Substitutions in a nanobody modelled against a DUF1499 domain-containing protein

The starting design was a 123-residue nanobody that lay across a helix and a neighbouring strand of its target, a DUF1499 domain-containing protein from Chloroflexales. All structures and outcomes were computed, with the effect of each substitution inferred from a predicted complex rather than measured.

Target sequence: MVGAPEGLGVRDGHLAPCPASPNCVSTQADQADREHAMTPIAYGGPAASAIASIAELVAAEPRTEIVTAEGPYLHAVFRSPTMGYPDDVEFYVDEAAGLIHFRSASRLGESDLGVNRRRMQGLIAALEAVLK

Starting nanobody, numbered sequentially along the chain: QVQLVETGGGLVQAGGSLRLSCVASGGTFSIHLMGWFRQAPGKERDFVAGIRWNGDGTYYQDSVKGRFTISRDNAKNTVYLQMNSLKPEDTAVYYCKALLYITGGVFRIEEVWGRGTLVTVSS

In silico complex, binder last:
């Protein structure tokens, strides 16, 4: 089993950068970097409420594990069907900016065939529906 | 340390009913959400039903809507799953899951699983 990469978490308001490989998406990537960039979620509420809603959504998904859900930060692992390949999904709520940031990255390989982006698109839609 | 213990599983004929219970105990915690998952032989563990511990909120997988009812008893830290009109395809190990708020410090949420209870529905 492949362990978590170093550098996950939040440092000075930032999640880890994406590597050069296309199997990562991040709201904190340069927005001109279409391979990695996604739009952060607008959110003006308390971080604890957002993290609780995120945890609820993640917990209902198959093959997930919440590794950390503490303060404004959540880290979960999603595993592929069949082979169990791990992707790290992180959320960081920046209350001062009114934004929820996220990063979704595969631990293995180069290409994810769009899996990380599609996952986040689905989670964003579900999260926006409950955070109103 | 928080533990979840499921009871109520067993063998039942198709069309029959069972009621599962899951009790959360141990440690200091507040329940945010409890629910049920199931794992049939050779299949992945799938969501069945969930209930928010305070306020409104129940969730059901489409295949069980109308047949299963989730409920809670907050005083007993217990979630229930009433399973009616059971079908052979409902055969699985049923697992209780909880999302807990952990008090006494920085806000935290923890995920806890029970050990499971077997439900067998025969033709």

The binder's CDR3 ran along the target strand, where F107 and I109 formed backbone hydrogen bonds with target G71 and A69, and E111 bonded to the backbone of target I66. Binder L99, Y101 and I109 covered the helix at target I51, A52, A55 and A59, and binder K97 bonded to the backbone of A59. Target E56 was surrounded by binder H32, L33, R52 and Y59, while framework E44 formed a salt bridge with target R63.

The first variant combined D56G and G57S in CDR2, and its predicted consequence was a gain in binding. Neither position held a steady target contact before or after, although binder F107 gained packing against target G71. Moving the glycine or removing a negative charge may have suited the loop, but the contacts offered little explanation. This variant became the running best.

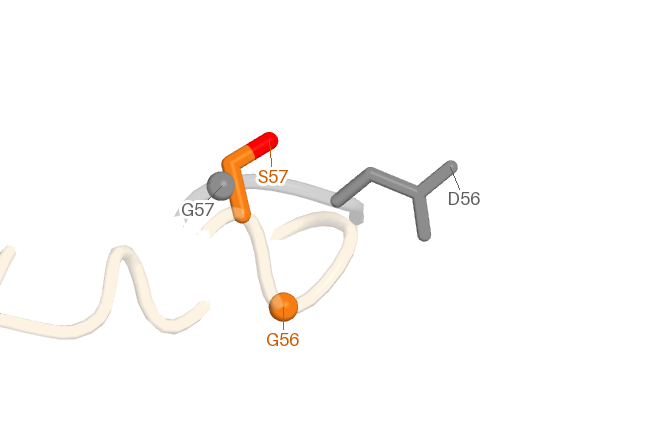
D56G and G57S, with old side chains in gray and new ones in orange; target residues, blue in the close-ups, are too distant to appear here. Throughout, dashed lines are the polar contacts of just the one model drawn; the text goes by what most predictions agree on, which may be fewer bonds.

With Y59K and L99V, the complex was predicted to be far less stable, and no reliable pose emerged. Binder Y59 had only grazed target E56 in the running best, whereas L99 had rested on target A55, E56 and A59. The shorter valine may have failed to reach the helix, though the two substitutions were not separated.

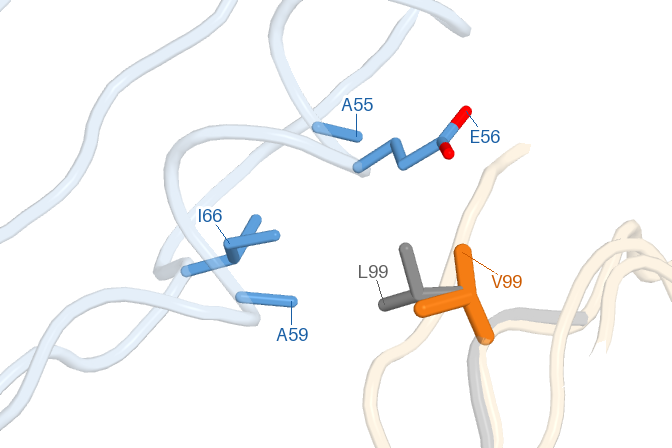
L99V laid onto the earlier pose, beside target A55, E56, A59 and I66.

The L33H and I109M variant was compared with the running best, and its predicted binding was judged far worse. Binder L33 had leaned on target E56, and I109 had filled the space by target I51, A52 and A55. A polar ring and a flexible methionine may have fitted these surfaces poorly, but the model gave no dependable placement from which to tell.

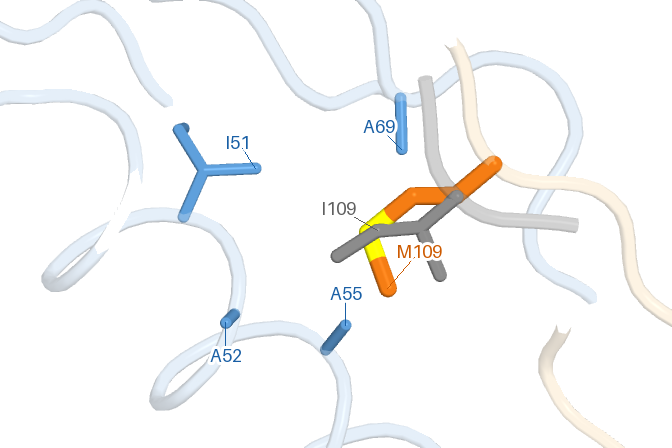
I109M with target I51, A52, A55 and A69.

Pairing K97R with E111P brought a large predicted loss and left the binder without a convincing pose. Both original residues had bonded to the target backbone, K97 at A59 and E111 at I66. Arginine keeps the charge but has a bulkier tip, while proline lacks both a polar side chain and a backbone NH, so either could have disturbed these bonds.

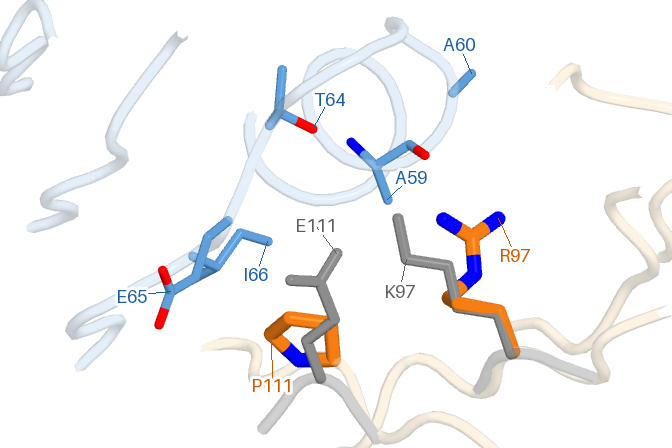
K97R and E111P laid onto the earlier pose, near target A59, A60, T64, E65 and I66.

Once the binder acquired H32R and E111L, the modelled complex was much less stable and its arrangement uncertain. In the running best, H32 had bonded to the backbone of target A52, and E111 had both bonded to and packed against target I66. Arginine may have been too long for the first site, and leucine offered no polar side chain at the second.

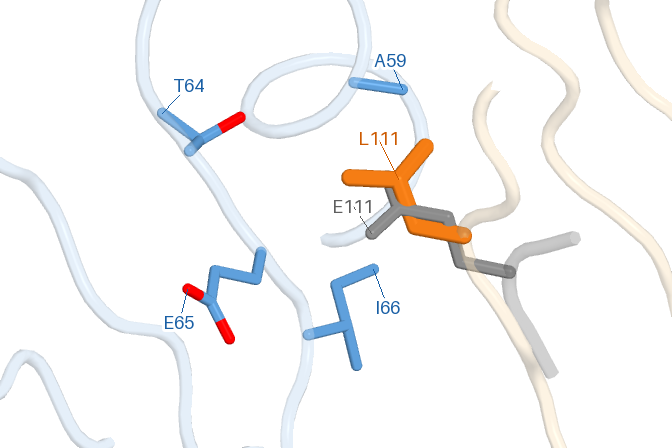
E111L beside target A59, T64, E65 and I66.

The K97Y and F107Q variant was judged far worse in predicted binding, and could not be placed reliably. Tyrosine removed the amine that had bonded to the backbone of target A59. Glutamine replaced a ring that had lain against target A48, I51 and G71, a largely nonpolar patch that probably offered little to an amide.

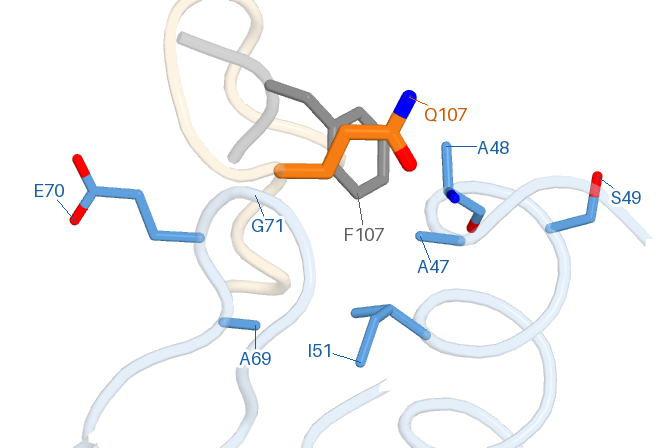
F107Q laid onto the earlier pose, with target A48, I51, E70 and G71 among the surrounding residues.

For V106N with F107E, the predicted consequence was a large loss. Binder V106 had packed against target E70, but both new residues merely brushed it. Position 107 gave up its packing and its backbone bond to target G71, and binder H32 lost its bond to target A52. The polar pair apparently loosened this end of CDR3, perhaps aided by repulsion between binder E107 and target E70.

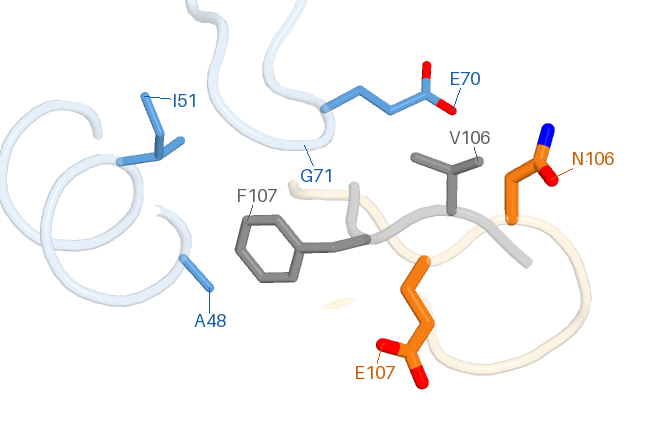
V106N and F107E with target A48, I51, E70 and G71.

With Y59R and Y101N, the complex was expected to be about as stable as before. Binder position 59 exchanged a marginal contact with target E56 for equally faint ones with target A60 and E61, while position 101 lost its packing on target A52. Neither tyrosine appeared essential, which pointed towards L99V as the likelier cause of the earlier loss with Y59K. The running best was unchanged.

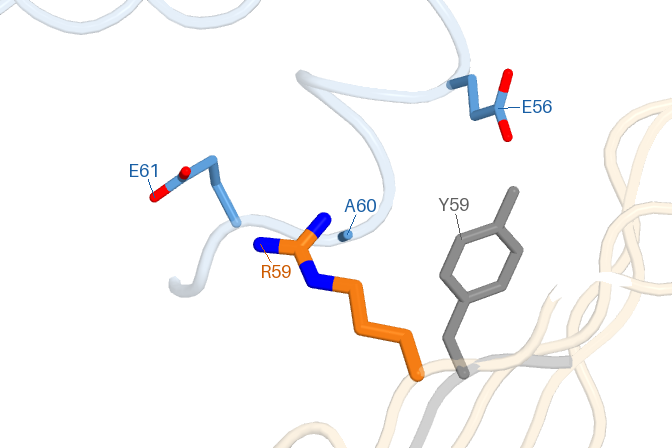
Y59R near target E56, A60 and E61.

The L33S variant was assessed next, and its predicted binding was far worse, with no trustworthy pose. As a lone substitution, it showed that position 33 mattered. Leucine had packed against target E56, probably shielding it near its salt bridge with binder R52. Serine, like histidine earlier, was presumably a poor replacement for that nonpolar surface.

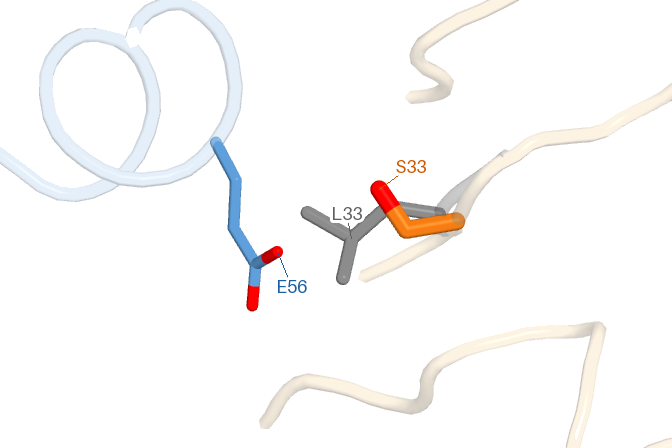
L33S laid onto the earlier pose, beside target E56.

The single substitution E110I gave a predicted gain in binding. Neither residue made a steady target contact, so any benefit was probably indirect. Isoleucine favors an extended backbone and may have steadied CDR3 between I109 and E111, and it also removed a negative charge near an acidic target surface. E110I was carried forward into the running best.

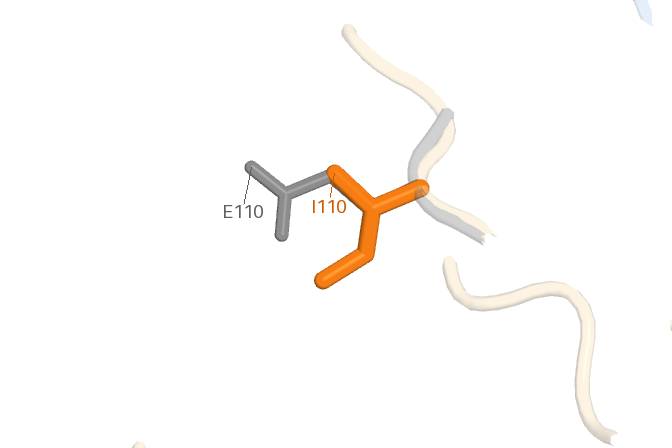
E110I, with no target residue close enough to be drawn.

When the binder acquired T103D and I109L, the complex was predicted to be more stable. Position 103 had no steady target contact in either form. L109 kept the backbone bond to target A69 but lost isoleucine's packing on target I51, A52 and A55, and binder Y101 and E44 also lost some packing. Meanwhile, binder H32 moved its hydrogen bond from target A52 to E56, and both H32 and L99 gained packing on E56. A closer fit around that glutamate may have outweighed the losses, though neither substitution could be credited alone. Both entered the running best.

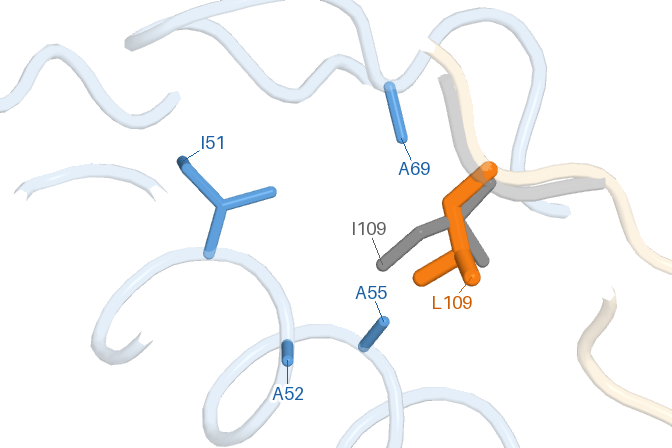
I109L with target I51, A52, A55 and A69.

The Y101R and E111L variant was judged far worse than this running best in predicted binding. Binder Y101 had hardly reached target A52, and arginine found no steady partner. L111 packed on target A59 and I66 but lost the hydrogen bond to I66. The binder seemed to shift, as its framework gained contacts with target E61, P62 and T82 while L99, V106 and F107 lost packing on target A59, A48 and E70, respectively. The missing bond was a plausible cause, although it was not isolated.

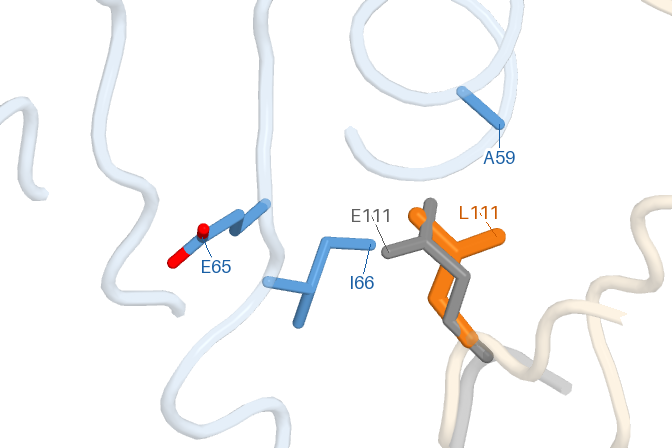
E111L with target A59, E65 and I66.

R52N together with F107W produced a large predicted loss, and the binder's placement became unreliable. Asparagine could not reproduce the salt bridge from binder R52 to target E56. Tryptophan remained aromatic, but may have been too large where F107 had lain against target E70 and G71. Either change could have been responsible.

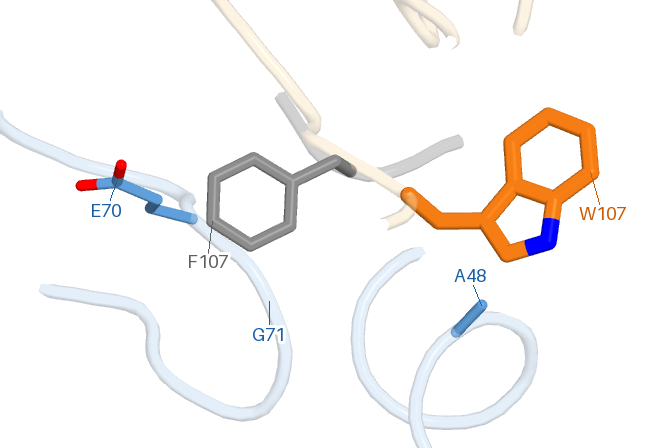
F107W near target A48, E70 and G71.

With H32R and E111A, the modelled complex was far less stable and had no well-defined pose. Binder H32 had by then been packing on target A52 and E56 and bonding to the latter, while E111 had held target I66. Arginine might have paired with E56, but both variants carrying it also lacked E111, so its own effect remained unknown.

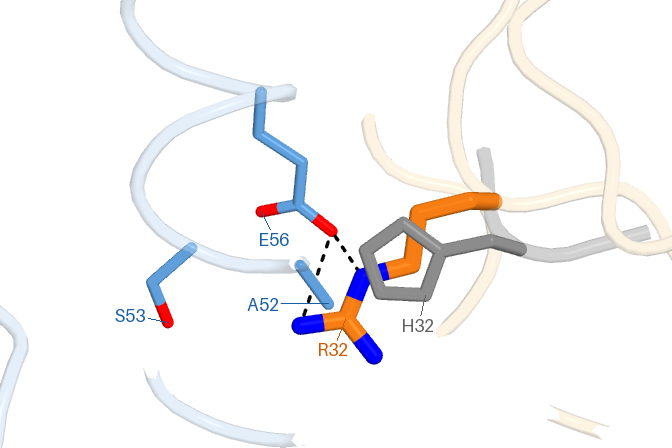
H32R beside target A52, S53 and E56.

The L99Y variant was judged far worse in predicted binding, and no credible pose was found. Leucine had sat against target A55, E56 and A59, where a tyrosine ring probably had too little room. Taken with the variant carrying the smaller valine, this suggested a close requirement for leucine's size and shape.

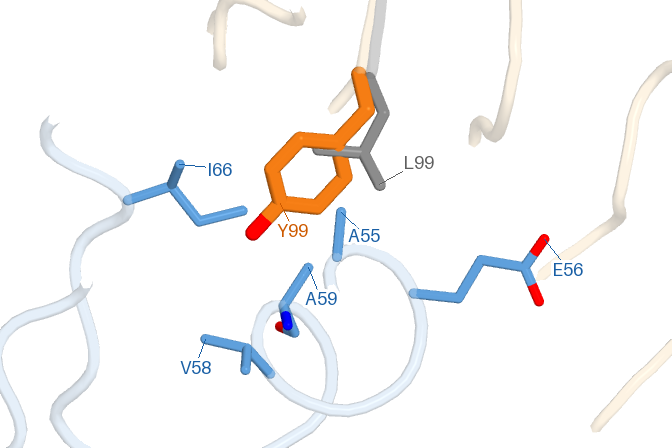
L99Y laid onto the earlier pose, among target A55, E56, V58, A59 and I66.

The best design overall carried D56G, G57S, T103D, I109L and E110I. Its predicted binding was far better than that of the starting design, and its interface was modelled with confidence.

Final sequence: QVQLVETGGGLVQAGGSLRLSCVASGGTFSIHLMGWFRQAPGKERDFVAGIRWNGGSTYYQDSVKGRFTISRDNAKNTVYLQMNSLKPEDTAVYYCKALLYIDGGVFRLIEVWGRGTLVTVSS

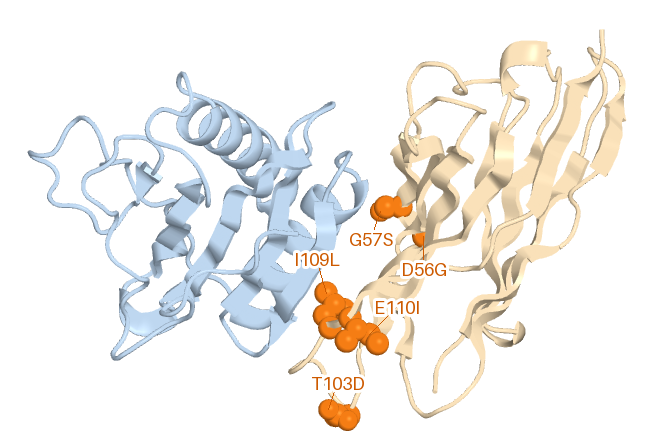
The final complex, with the target in pale blue, the binder in pale orange and the side chains that differ from the start as orange spheres.

On this target, the predictions favored a binder that enclosed the helix residue E56 and paired its CDR3 with the adjacent strand. At the helix, the clearest preferences were for leucine at binder positions 33 and 99, each supported by a single substitution. The best design also met target E56 with a positive charge at position 52 and a hydrogen-bonding histidine at 32, and kept K97 for the backbone of target A59 and E44 for target R63.

Along the strand, the predictions favored phenylalanine at binder position 107, leucine or isoleucine at 109 and glutamate at 111, bonding to target G71, A69 and I66, with V106 against target A48 and R108 paired with target E70. Most of this evidence came from paired substitutions. Polar replacements at 33, 106 and 107, resizing L99, and removing K97, R52 or E111 all featured in large predicted losses and appeared best avoided. The more promising places to vary were those without steady target contacts, such as binder positions 56, 57, 103 and 110.